Redesigning a minibinder against a DUF5615 protein

The target is a DUF5615 domain-containing protein from unclassified Candidatus Rokubacteria.

Target sequence: MPDDLVFAKAVAEERIVLTFDLDFGDLAALVRGQPARVTLFRLRNARRAHVVERLSAVLSASAAALERPVVVIVEDTRHRIRHLPIGGG

Starting binder sequence: EEISDENIEEIIKRLKNGKVEVEIKSKSGKKFRLTLEREKAKSKKSKPKFSFFLLAKKSSDPDVILLALALVVSIFEDGSDDYVYVSIEELD

Predicted starting complex, target first:
């Protein structure tokens, strides 16, 4: 299934997309104009325990953010939350 | 119900033969079905070596999402080049 169709399906079904697959530029283009809920992992350490711990931290600290259109960018030591639409709306 | 190294190896083996469904129980006692589907890349692009899409339903418990993520990461740690799609469905 092409990436854009997977993404459109997730938006239509109000599902959360978790991925390492997209760079941020590609993500920005895909979420423009859509009420997406995305968690993008930008990790230098991709070991299983580390990835799971990073998501657990996001869910513990910021679960409410994922109930609305949002991009969560997860890095090795922090995560950033960008509510959609981007641009202060 | 808990994902272990042995369960992960079995799931990887089954996935090479197509679509796999795994039932798990969350810590809250709810049952979930994880559906994993392996798909060969139709258009090879210059992408990160680690590609997956995990489509979690909005009603999924956090521990189920974490288990699904752990499974997906473990699959790709074995060096798979294919795309793996995972969906989570609550079973009530």

All structures and outcomes here are computed predictions, and none has been confirmed by experiment.

What does A70R do in the binder's second helix?

Result: The modelled interface is about as good as before. Alanine rests against target R48, whereas arginine lies against target V52. The exchange brings no net benefit, and the starting design stays.

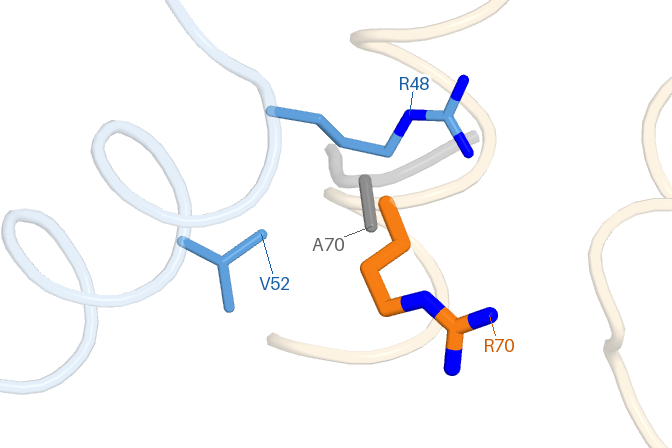
A70R near target R48 and V52, with the old side chain gray, the new one orange and target residues blue, as in all close-ups. Only one of the repeated predictions is pictured each time, with dashes for its possible hydrogen bonds; only those that persist from model to model count as bonds in the text.

How does F52P fare in the binder's third strand?

Result: The mutant comes out behind in the prediction. F52 touches target T19 and F20 and makes a backbone hydrogen bond to T19, but with proline the binder cannot be placed reliably. Proline has no backbone NH and fits poorly in strands, which probably disturbs pairing with the target.

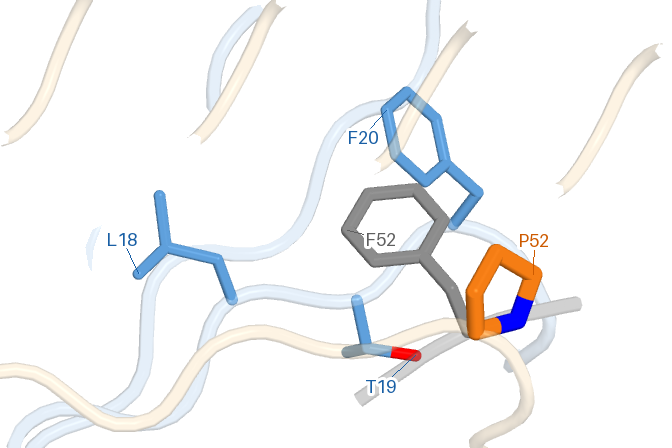
F52P with target L18, T19 and F20.

What happens with Y85W, in the binder's fourth strand?

Result: The modelled interaction gets stronger. Tyrosine reaches only target V6, while tryptophan also covers K9, A10 and R15. Its broad ring plausibly suits this patch of small hydrophobic residues and the carbon stems of long charged ones. Y85W is carried forward.

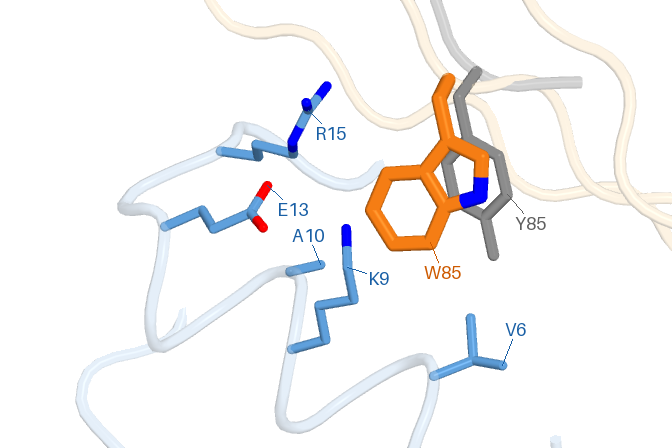
Y85W with target V6, K9, A10, E13 and R15, the old binder overlaid on the new pose.

Does the binder loop pair K42M/K49Q make a difference?

Result: The prediction is essentially unchanged. Methionine sits against target M1 as lysine does, and glutamine, like the lysine it replaces, only grazes target D21. Neither positive charge seems essential, and the pair is not kept.

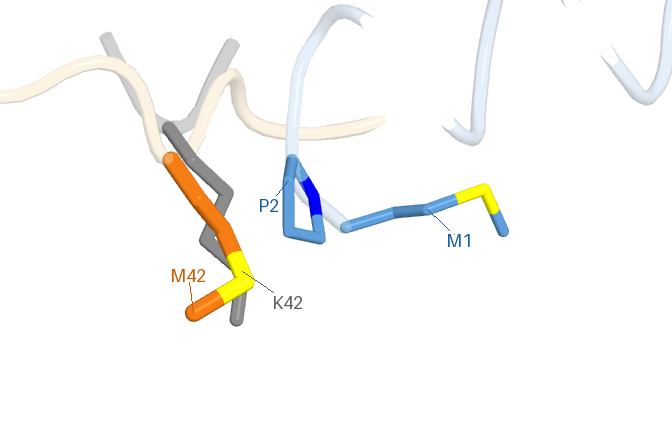
K42M beside target M1 and P2.

How does phenylalanine compare with tryptophan in the binder mutation W85F?

Result: The modelled interface deteriorates. The smaller ring keeps target V6, K9 and R15 but loses A10, and a new hydrogen bond from binder S87 to target R15 does not compensate. Since tyrosine also trails tryptophan, ring size appears to matter here. W85 stays.

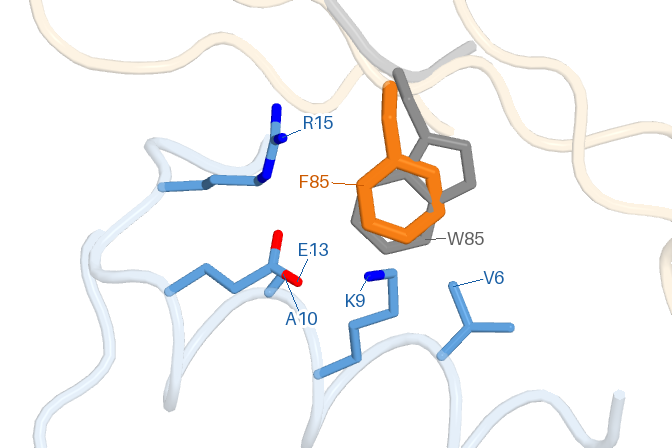
W85F with target V6, K9, A10, E13 and R15.

What about F53A/A70I, in the binder's third strand and second helix?

Result: This mutant is expected to reduce affinity. F53 lies across target V6, A10 and V17, whereas alanine merely brushes R15 and I16. Isoleucine at 70 trades target R48 for V52, and binder L69 loses target V51 and V52. Removing the ring is a plausible cause, but the two mutations are not tested separately.

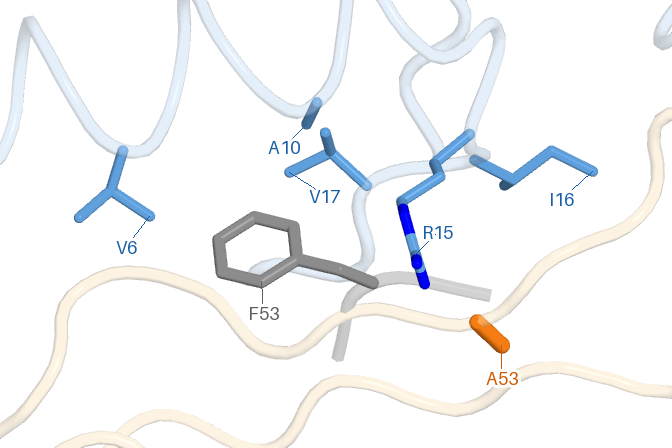
F53A with target V6, A10, R15, I16 and V17.

Does side-chain shape matter for L69I, in the binder's second helix?

Result: The mutant is roughly level with the best design so far in the prediction. Leucine touches target V51, V52 and L55, and isoleucine keeps only L55. This hydrophobic patch seems to accept either shape, and leucine is retained.

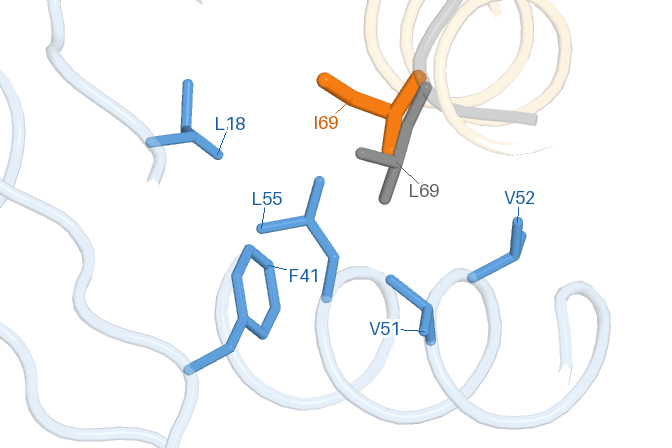
L69I with target L18, F41, V51, V52 and L55.

What does I12K do in the binder's first helix?

Result: The modelled interaction hardly changes. Isoleucine has only a glancing contact with target R48, and lysine has no consistent partner. The position appears peripheral, and the mutation is not adopted.

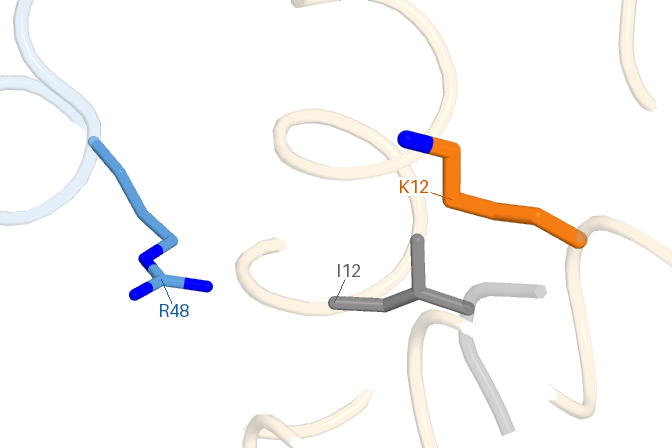
I12K with target R48.

How does A56I/F76Y, in the binder's third strand and second helix, compare?

Result: The pair comes out ahead in the prediction. Position 56 has no stable target contact before or after, and the added hydroxyl at 76 comes with only a light touch on target A46. Elsewhere, binder S51 and F53 gain target F7, and binder Y83 gains target D3. The benefit may be indirect, and neither mutation can be credited alone. Both are carried forward.

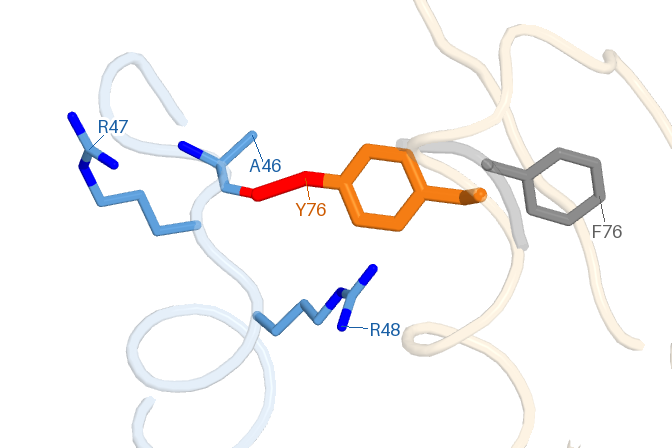
F76Y near target A46, R47 and R48.

What happens when S87D adds a negative charge to the binder's fourth strand?

Result: The modelled interaction gets weaker. Serine only skims target R15, and aspartate forms a salt bridge with it, but the binder shifts. Binder F50 finds new hydrophobic contacts while losing its backbone hydrogen bond with target F20, and binder S51 loses its hydrogen bond to target T19. The salt bridge seems not to repay the disturbed pairing.

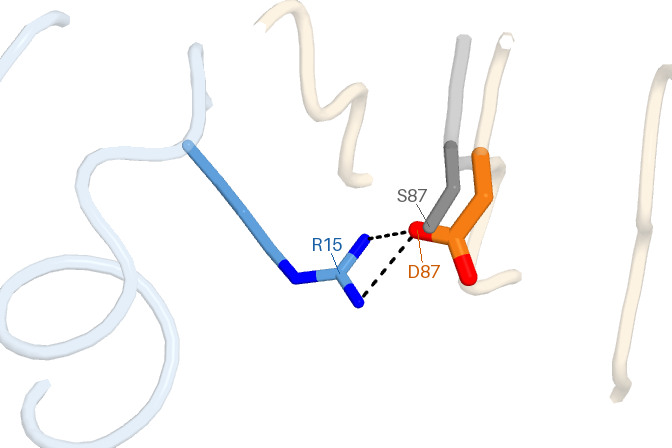
S87D beside target R15.

What is the effect of K57V, in the binder's third strand?

Result: Predicted affinity falls. Neither side chain touches the target consistently, so local contacts do not explain the outcome. Farther along the binder, F50 and F53 lose backbone hydrogen bonds to target F20 and R15, respectively, which suggests an indirect effect on the strand.

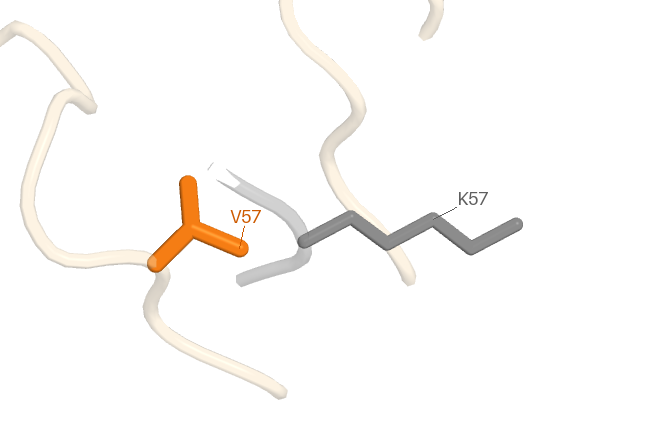
K57V, with the old binder overlaid on the new pose and no target residue near enough to draw.

How does I65L fare in the binder's second helix?

Result: The modelled interface deteriorates. Both isomers touch target L59, but with leucine the binder sits differently. Binder F50 loses its backbone bond with target F20, and binder F52 loses contact with target L18. Isoleucine's branching may help hold the helix and strand in a compatible arrangement.

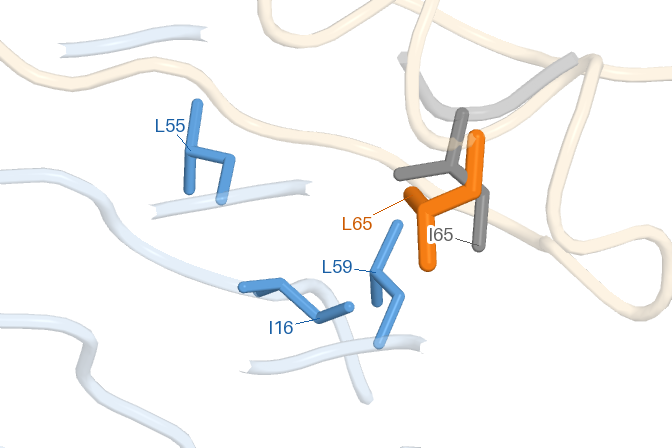
I65L with target I16, L55 and L59.

What does L55E do in the binder's third strand?

Result: It comes out behind in the prediction. Leucine lies against target R15, and glutamate keeps that contact while adding a salt bridge. On the binder's second helix, L66 loses target S56 and L69 loses target V52, although other contacts form. These mixed changes offer no clear explanation, and leucine stays.

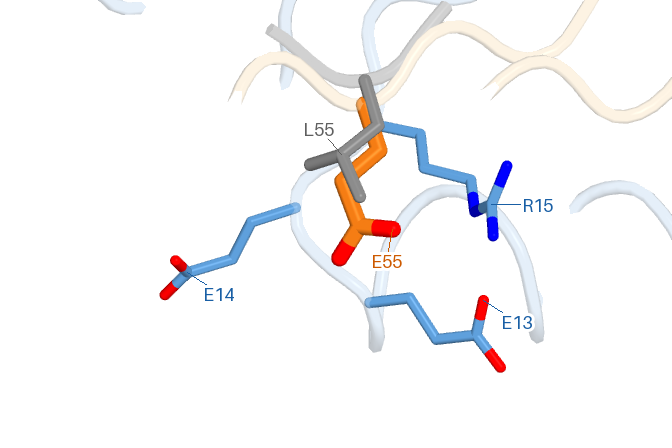
L55E with target E13, E14 and R15.

What about glutamate in the same binder strand, with F52E?

Result: The modelled interaction gets much weaker. In the best design so far, F52 rests on target L18 and pairs with its backbone. Glutamate loses both interactions and ends up near the like-charged target D21, in a shifted pose that also breaks the hydrogen bonds from binder F50 and S51. Lost hydrophobic contact and charge repulsion probably both contribute.

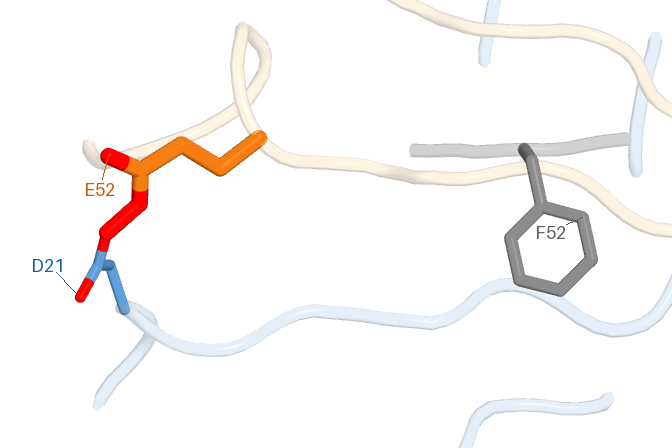
F52E with target D21, the old binder overlaid on the new pose.

What does F50Y do in the loop before the binder's third strand?

Result: The modelled interface improves. Tyrosine keeps phenylalanine's backbone bond and packing with target F20, and its hydroxyl has no evident partner. The gains appear on the binder's second helix, where L69, A70 and Y76 pick up target F41, R48 and F20, respectively. The helix may be seated better, and F50Y is carried forward.

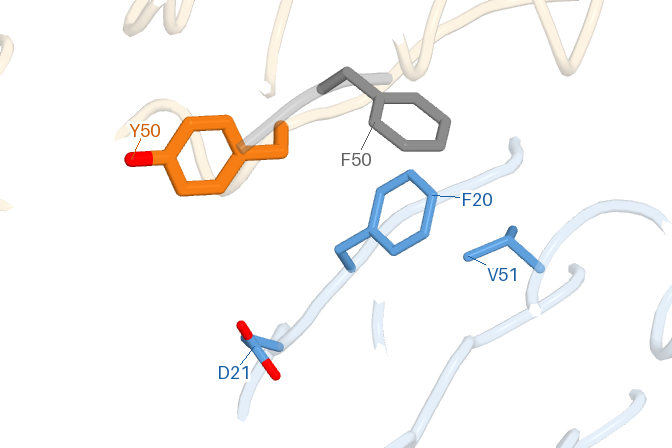
F50Y with target F20, D21 and V51.

How does S74D, in the binder's second helix, turn out?

Result: It is expected to reduce affinity sharply. Serine's hydrogen bond to target R48 becomes a salt bridge, but the binder moves. Binder Y50 loses its packing on target F20, and binder K42 and S51 lose hydrogen bonds to target D3 and T19. Accommodating the larger, charged group may pull the rest of the interface out of place.

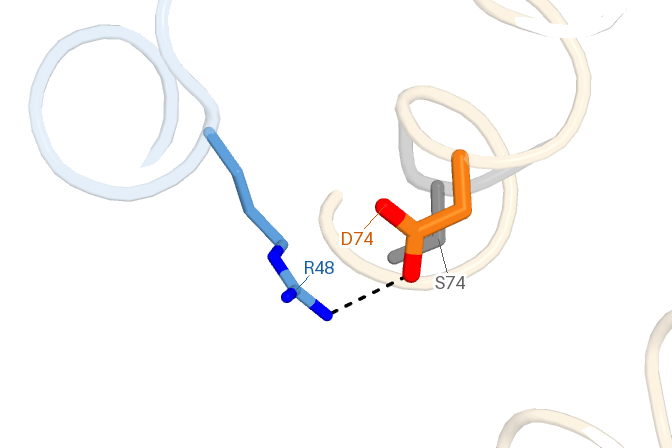
S74D beside target R48.

What happens when the binder mutations L55E/L69I are combined?

Result: The prediction shows no real change. Glutamate again adds a salt bridge to target R15. Isoleucine keeps leucine's contacts with target F41, V51, V52 and L55 and adds F20. That might offset the earlier cost of L55E, but the binder now also carries Y50, so the cause is uncertain. The pair is not kept.

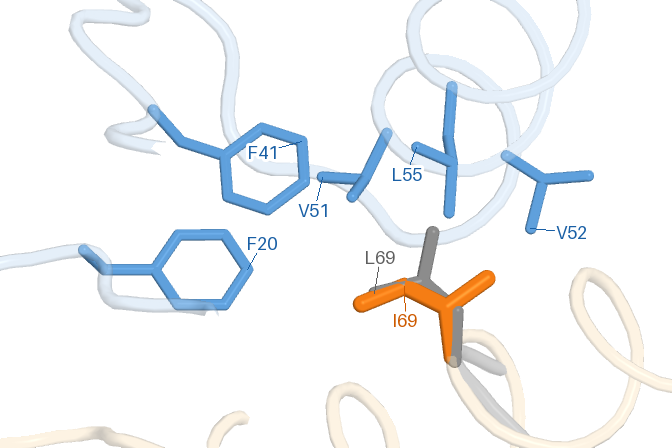
L69I with target F20, F41, V51, V52 and L55.

What does S59K do in the loop after the binder's third strand?

Result: The mutant falls far behind in the prediction. Serine has no lasting target contact, yet with lysine no dependable binding arrangement emerges. The contacts cannot explain this, though the loop may need a small residue to hold its shape.

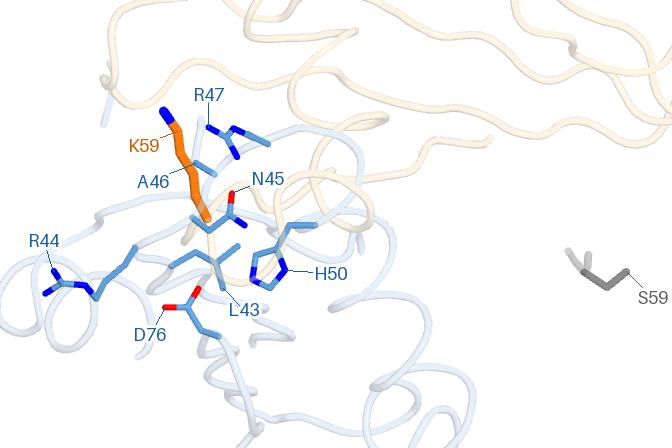
S59K overlaid on the earlier design's pose, with target residues including R44, N45, A46 and R47.

What follows from the charge reversal E37R, in the binder's second strand?

Result: The modelled interface deteriorates severely. Neither residue engages the target steadily, but the pose changes. Binder S51 loses target T19, binder F52 bonds to it instead, and binder K42 loses its hydrogen bond to target D3. The strand seems to slip along its partner, for reasons the contacts do not reveal.

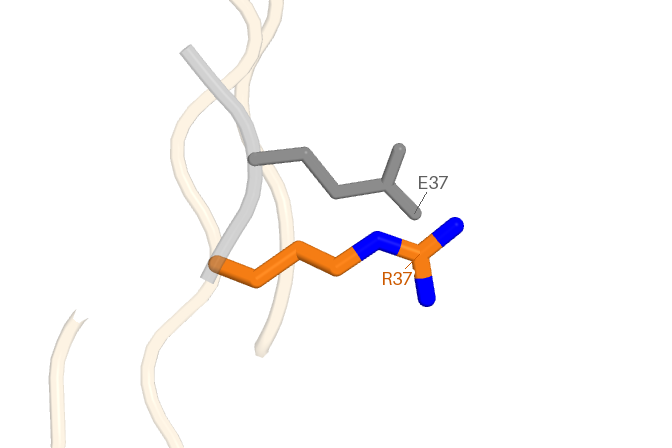
E37R, with no target residue near enough to draw.

The best design overall carries F50Y/A56I/F76Y/Y85W. It comes out far ahead of the starting binder in the prediction, with a confidently modelled interface.

Final binder sequence: EEISDENIEEIIKRLKNGKVEVEIKSKSGKKFRLTLEREKAKSKKSKPKYSFFLLIKKSSDPDVILLALALVVSIYEDGSDDYVWVSIEELD

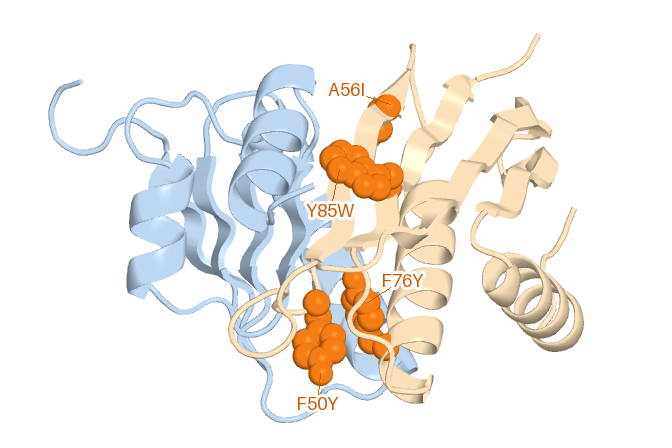
The final complex, with the target pale blue, the binder pale orange and side chains that differ from the start as orange spheres.

The predictions favor a binder whose residues 49 to 54 run alongside the target and hydrogen-bond to its stretch from R15 to F20. On the binder, that calls for tyrosine at 50 against target F20, serine at 51 bonding to target T19, and phenylalanine at 52 on target L18. Binder F53, Y83 and W85 cover the target surface around V6, F7 and A10, with tryptophan preferred over smaller rings at 85. I56 and Y76 are supported only as a pair.

The binder's second helix supplies hydrophobic I65, L66, L69 and V73 for the patch around target V51, V52, L55 and L59. Isoleucine is preferred to leucine at 65, either serves at 69, and a small, neutral serine at 74 suits target R48.

The predictions argue against proline or glutamate at binder position 52, and against E37R, K57V and S59K, even though those positions lack steady target contacts. They also discourage adding acids at 55, 74 or 87 simply to meet target arginines. Each forms its salt bridge, yet preserving strand pairing and hydrophobic packing appears to count for more.